Client: The site on this protoporphyrinogen oxidase from Methanoregulaceae mixes aromatic rings and methionines with charged side chains and loops. How does a 66-residue minibinder cover the greasy parts without stranding polar groups away from water?

The target is: MDILPLYSLLLSIFEKGTVMSPRILVAYASVHGSTAGVAEAIGKALQIEGYSVDIAPMKTVSSPGDYDSIVIGAPVYMGKVVGDVKKFVVKHRDALARVPVAAFCIGVAPLGKDPGDVDTIMNIFRTALAPLEPVDVTMFAGKIDMEKLPFMHKWIWKKMDGPVGDFRDWEAIGVWARELPRKLGISAEP

The starting binder is: MTYEEYNKLLMEAFENKDADKYREVRDEYAKELLEKSEEDEDDKEAEELYFYLFSDVDIMILKNLQ

Consultant: Every structure and binding verdict here comes from computation, with no experiment behind it. Each variant is compared with the baseline, the best design so far.

Client: The starting binder has no reliable pose, so its V57, in helix 4, has no known partners. Would V57W make a stronger or weaker binder?

Consultant: Neither; predicted binding is comparable. The placement stays uncertain, so a large ring here is apparently not enough to settle it.

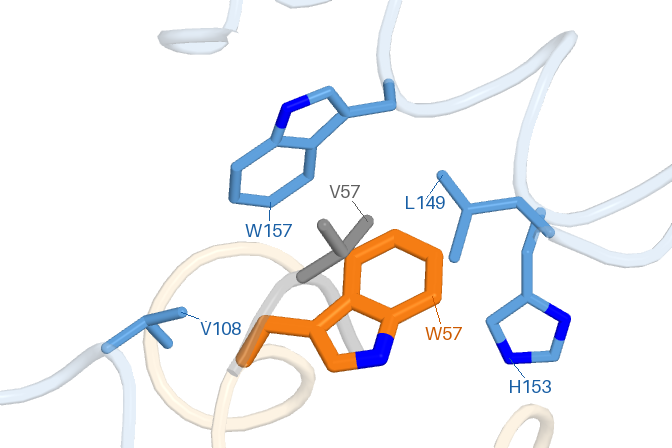
V57W near target V108, L149, H153 and W157, with the old binder laid onto the new pose; old side chains are gray, new ones orange and target residues blue. Here and below, any dashes link polar atoms that lie close in one sampled model; a bond that most other predictions lack is treated as absent in the text.

Client: The binder's E41 sits in a loop, also without assignable contacts. Is E41R an upgrade over the baseline?

Consultant: No, it is predicted to be a sideways move. Reversing the charge yields no dependable pose, and the baseline stays.

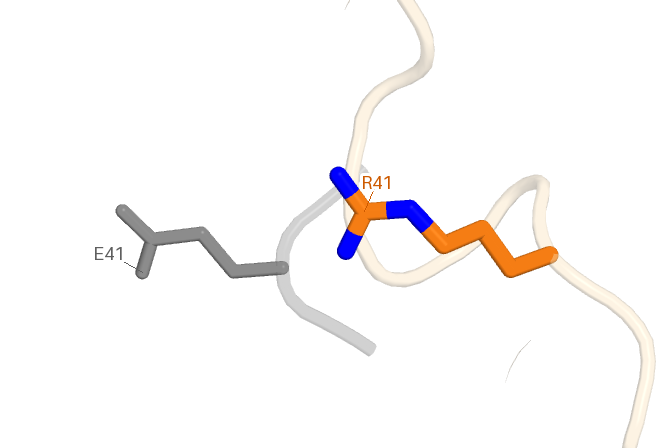
E41R, with the old binder laid onto the new pose and no target residue close enough to draw.

Client: What would you expect F54H to do to binding? The phenylalanine is in helix 3, its partners unknown.

Consultant: Probably nothing. A pose does emerge, with H54 against target Y77 and a backbone-to-backbone hydrogen bond to M78, but it brings no predicted advantage and the substitution is not kept.

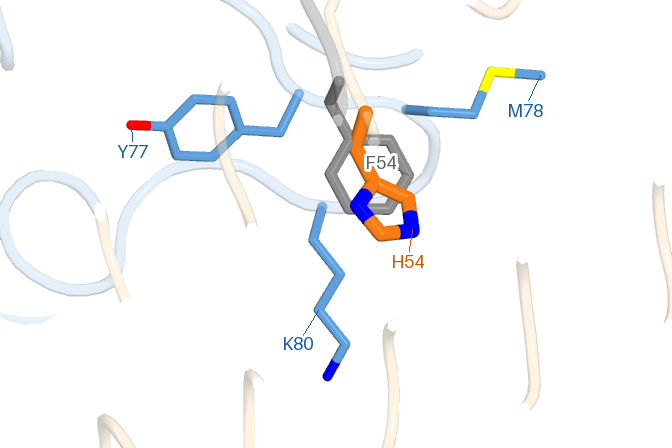
F54H beside target Y77, M78 and K80.

Client: Back to V57, still unplaced. Is V57M an upgrade?

Consultant: Yes, a predicted upgrade, and the new baseline. M57 nestles against target V108, L149 and W157. Greasiness alone cannot explain this, since tryptophan does not help. Methionine plausibly reaches farther than valine and bends where a rigid ring cannot.

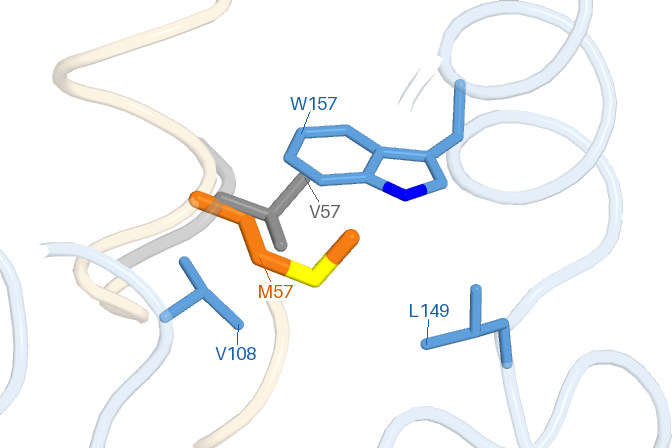
V57M with target V108, L149 and W157, the old binder laid onto the new pose.

Client: In this pose, the binder's D56 in helix 4 contacts target G107, V108 and I121 and hydrogen-bonds to the backbone of V108 and A109. What happens with D56F?

Consultant: Binding probably deteriorates, and the pose becomes unreliable. A carboxylate can accept hydrogen bonds from backbone NH groups. Phenylalanine cannot, so it likely removes an anchor while adding bulk.

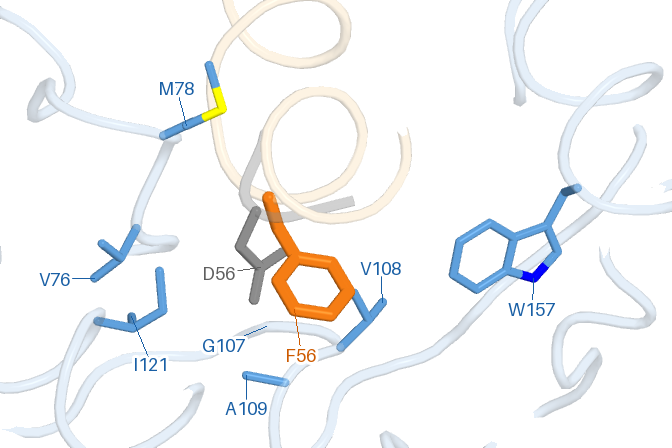
D56F laid onto the earlier pose, with target residues including G107, V108, A109 and I121.

Client: The binder's F51, in helix 3, rests on target V31, Y77 and V82. Stronger or weaker with F51L?

Consultant: Neither, by prediction. Leucine keeps Y77 and trades the valines for K80. A smaller hydrophobic side chain seems adequate, but F51 stays.

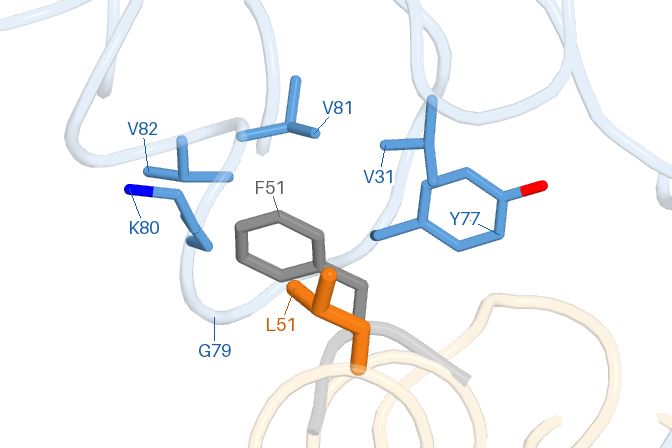
F51L among target residues including V31, Y77, K80 and V82.

Client: The binder's F54 now makes a backbone-to-backbone hydrogen bond with target M78. Is F54T an upgrade over the baseline?

Consultant: Yes, it is a predicted upgrade and is carried forward. The backbone bond survives, and binder L53 gains contact with target H153. Shedding the ring may let this stretch settle better. Histidine, which makes no difference on the starting design, still has a ring, though the backgrounds differ.

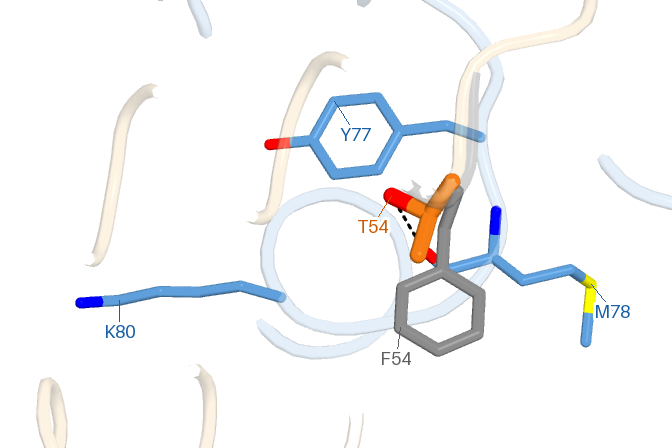
F54T beside target Y77, M78 and K80.

Client: The binder's Y3, in helix 1, hydrogen-bonds to the backbone of target F151. What do you expect from Y3W?

Consultant: Probably weaker binding. Tryptophan leans on target P150, but the hydrogen bond is gone. The added packing apparently does not repay the loss of tyrosine's hydroxyl.

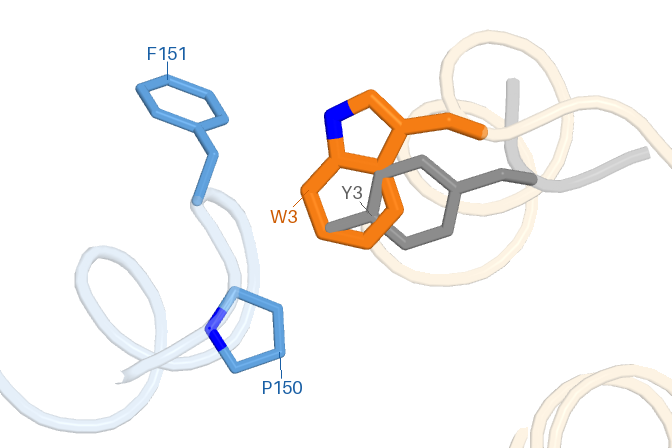
Y3W near target P150 and F151.

Client: The binder's Y52, in helix 3, touches target H32, K148, L149 and P150, with hydrogen bonds to H32 and the K148 backbone. Is Y52K an upgrade?

Consultant: No, more of a sidegrade in the prediction, so Y52 stays. Lysine retains H32 and P150, perhaps through its hydrocarbon stem. Binder L53 swaps target H153 for P150, and binder E48 leaves H32. The contacts do not explain why losing the hydrogen bonds costs so little.

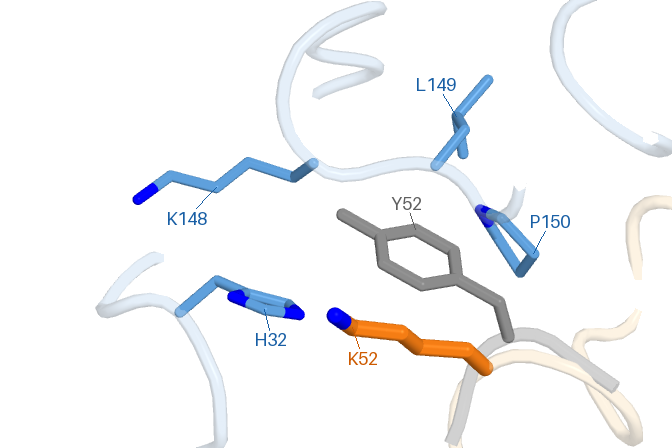
Y52K with target H32, K148, L149 and P150.

Client: The binder's F14, in helix 1, lies against target W155, I156 and K159. What happens to binding with F14L?

Consultant: It probably deteriorates sharply, and no trustworthy pose remains. Leucine is hydrophobic too, so the likely requirement is the reach and flat face of the ring against this target helix.

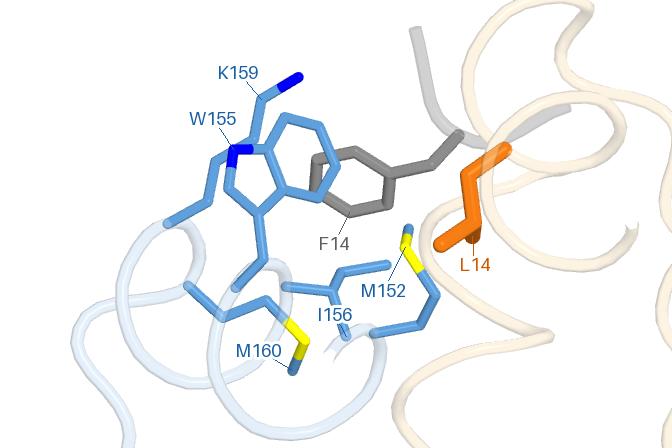
F14L with target M152, W155, I156, K159 and M160.

Client: The binder's Y50, in helix 3, touches target G79 and hydrogen-bonds to its backbone. Would Y50E be stronger or weaker?

Consultant: Weaker, in the prediction. The pose shifts, putting E50 against target K148 and P150. Binder L49 moves from P150 to V31 and H32, and binder Y3 loses its bond to F151. The tyrosine may help hold the binder in register.

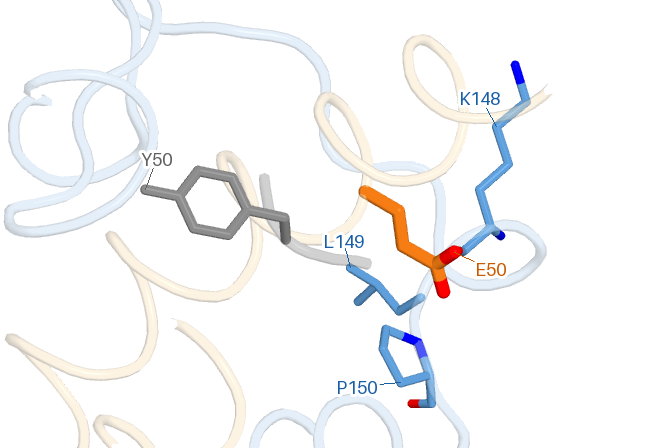
Y50E with target K148, L149 and P150, the old binder laid onto the new pose.

Client: The binder's Y22, in helix 2, only grazes target H153 and I156. Is Y22V an upgrade over the baseline?

Consultant: No, it is a large predicted downgrade, with no credible pose. Such slight contact does not explain that. Tyrosine may support the binder's own fold, and valine is both smaller and less suited to a helix.

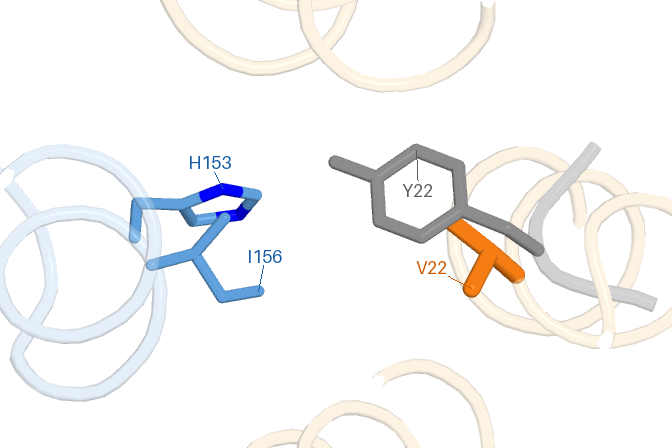
Y22V near target H153 and I156.

Client: Take the binder's D56 again, bonded to the backbone of target V108 and A109 and touching G107 and I121. What should D56I do?

Consultant: Probably weaken binding greatly, and the pose again becomes uncertain. Isoleucine is smaller than phenylalanine, so the shared problem is more likely the missing hydrogen-bond acceptor than size alone.

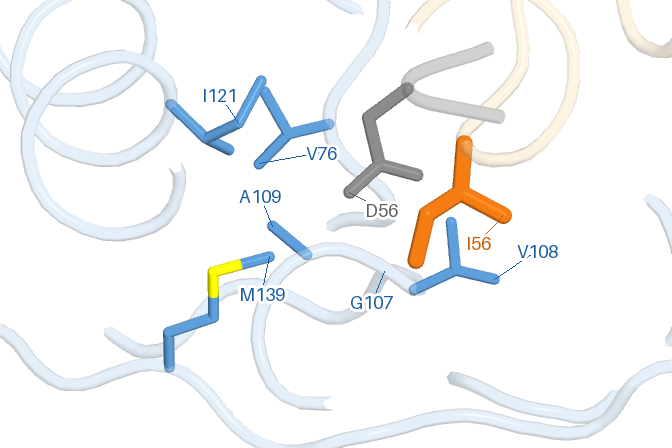
D56I laid onto the earlier pose, with target residues including G107, V108, A109 and I121.

Client: The binder's S55, in the loop before helix 4, just brushes target V76 and Y77. Is S55F an upgrade?

Consultant: No, a steep predicted downgrade. The ring meets target Y77 and V108, and binder M60 gains G112, so added contacts are no guide here. Bulk may strain the turn beside D56.

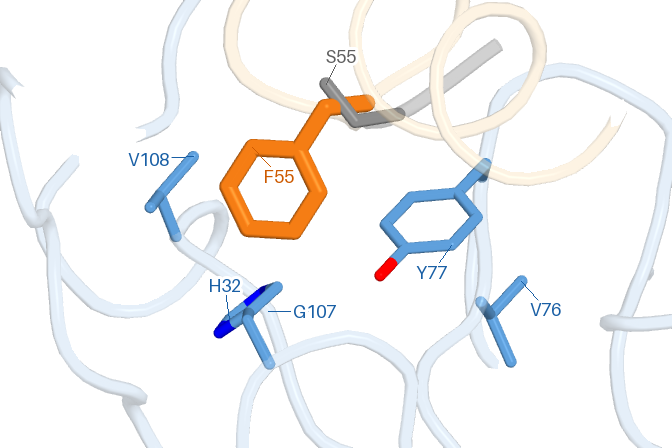
S55F with target H32, V76, Y77, G107 and V108.

Client: The binder's K63, in helix 4, forms salt bridges with target D114 and D117. What happens with K63E?

Consultant: Binding probably stays level, even though glutamate puts a like charge near D117. Water may screen these charges, making the bridges worth little. The baseline keeps its lysine.

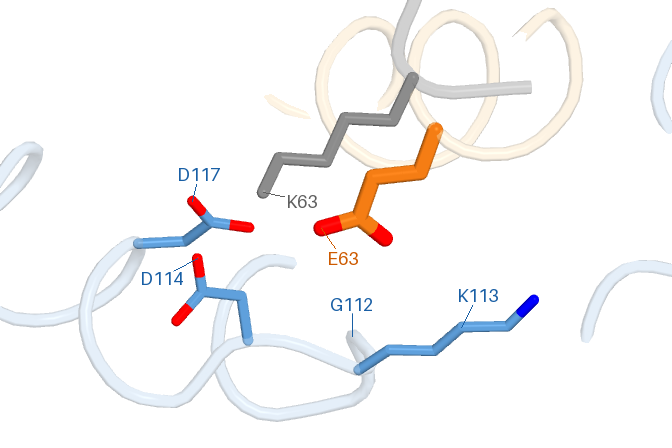
K63E near target G112, K113, D114 and D117.

Client: The binder's S37, in helix 2, makes only glancing contact with target K80. Stronger or weaker with S37I?

Consultant: Much stronger, by prediction, and it joins the baseline. Yet I37 has no steady target contact. Elsewhere, binder Y52 gains target H153, D56 gains Y77, and D58 hydrogen-bonds to Y77. Lost are the binder's Y3 bond to F151, F14 contact with W155 and F51 contact with Y77. The effect looks indirect, perhaps through better packing within the binder.

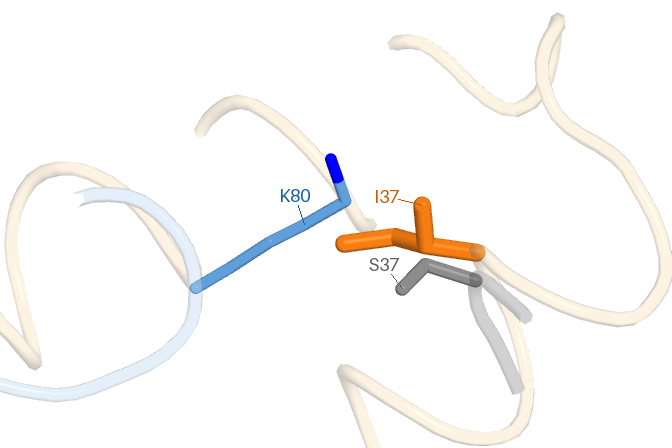
S37I near target K80.

Client: The binder's N7, in helix 1, rests against target M152. Is N7V an upgrade over the baseline?

Consultant: No, it is a predicted downgrade. Valine still touches M152 and binder F14 regains W155, but binder M11 loses M152 and F14 loses M160. The branched side chain may disturb how helix 1 sits.

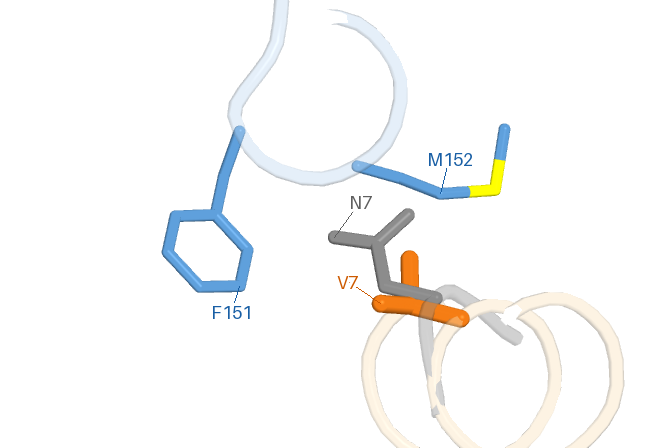
N7V beside target F151 and M152.

Client: The binder's E15, also in helix 1, lies on target W155. What would you expect from E15L?

Consultant: Probably no change, so it is not kept. Leucine touches the same ring, while binder K63 loses its packing against target D114. Glutamate's hydrocarbon portion may already supply what is useful here.

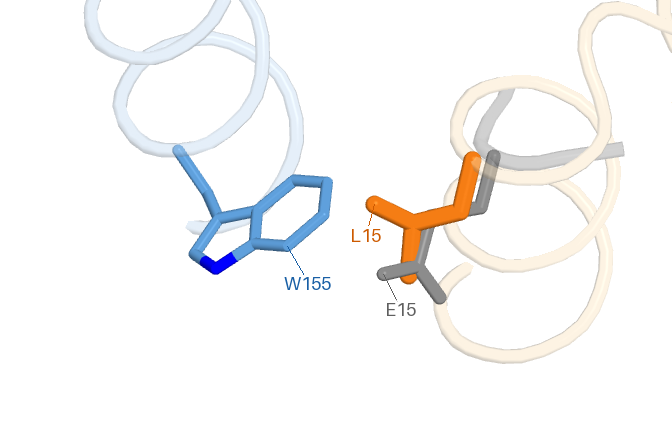
E15L beside target W155.

Client: Which design comes out best overall?

Consultant: The one carrying S37I/F54T/V57M. It is predicted to bind far better than the start, with a confidently modelled interface.

Its sequence is: MTYEEYNKLLMEAFENKDADKYREVRDEYAKELLEKIEEDEDDKEAEELYFYLTSDMDIMILKNLQ

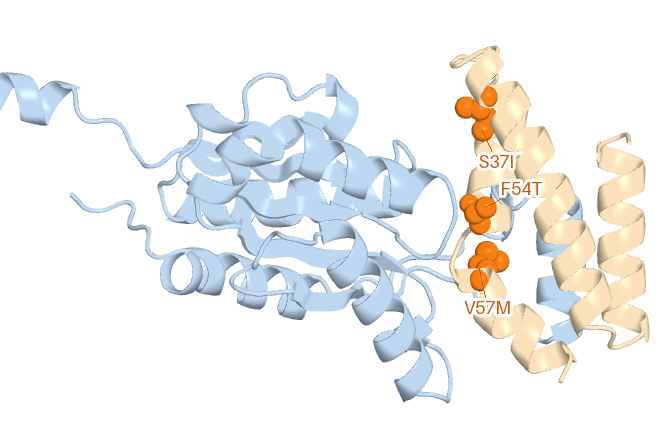
The final complex, with the target pale blue, the binder pale orange and side chains that differ from the start as orange spheres.

Client: So what does this target want from a binder?

Consultant: The predictions favor a polar anchor surrounded by well-fitted hydrophobic packing. In binder helix 4, that means aspartate at 56 for the backbone of target V108 and A109, and flexible methionine at 57 against V108, L149, H153 and W157. Nearby, binder D58 hydrogen-bonds to target Y77, while M60 and I61 add packing on W157.

In helix 1, they favor phenylalanine at 14 against target I156, K159 and M160, with asparagine over valine at 7. Helix 3 does best with tyrosine at 50, which ends up bonded to the target's K80 backbone, and compact threonine at 54 beside M78. Tyrosine at 22 and isoleucine at 37 seem to matter indirectly, and tyrosine beats tryptophan at 3, although its hydrogen bond is absent from the final pose.

Binder positions 15, 51, 52 and 63 tolerate the substitutions tried. The predictions argue against a hydrophobic replacement at 56, a bulky ring at 55, glutamate at 50, and trading the rings at 14 or 22 for smaller aliphatic side chains.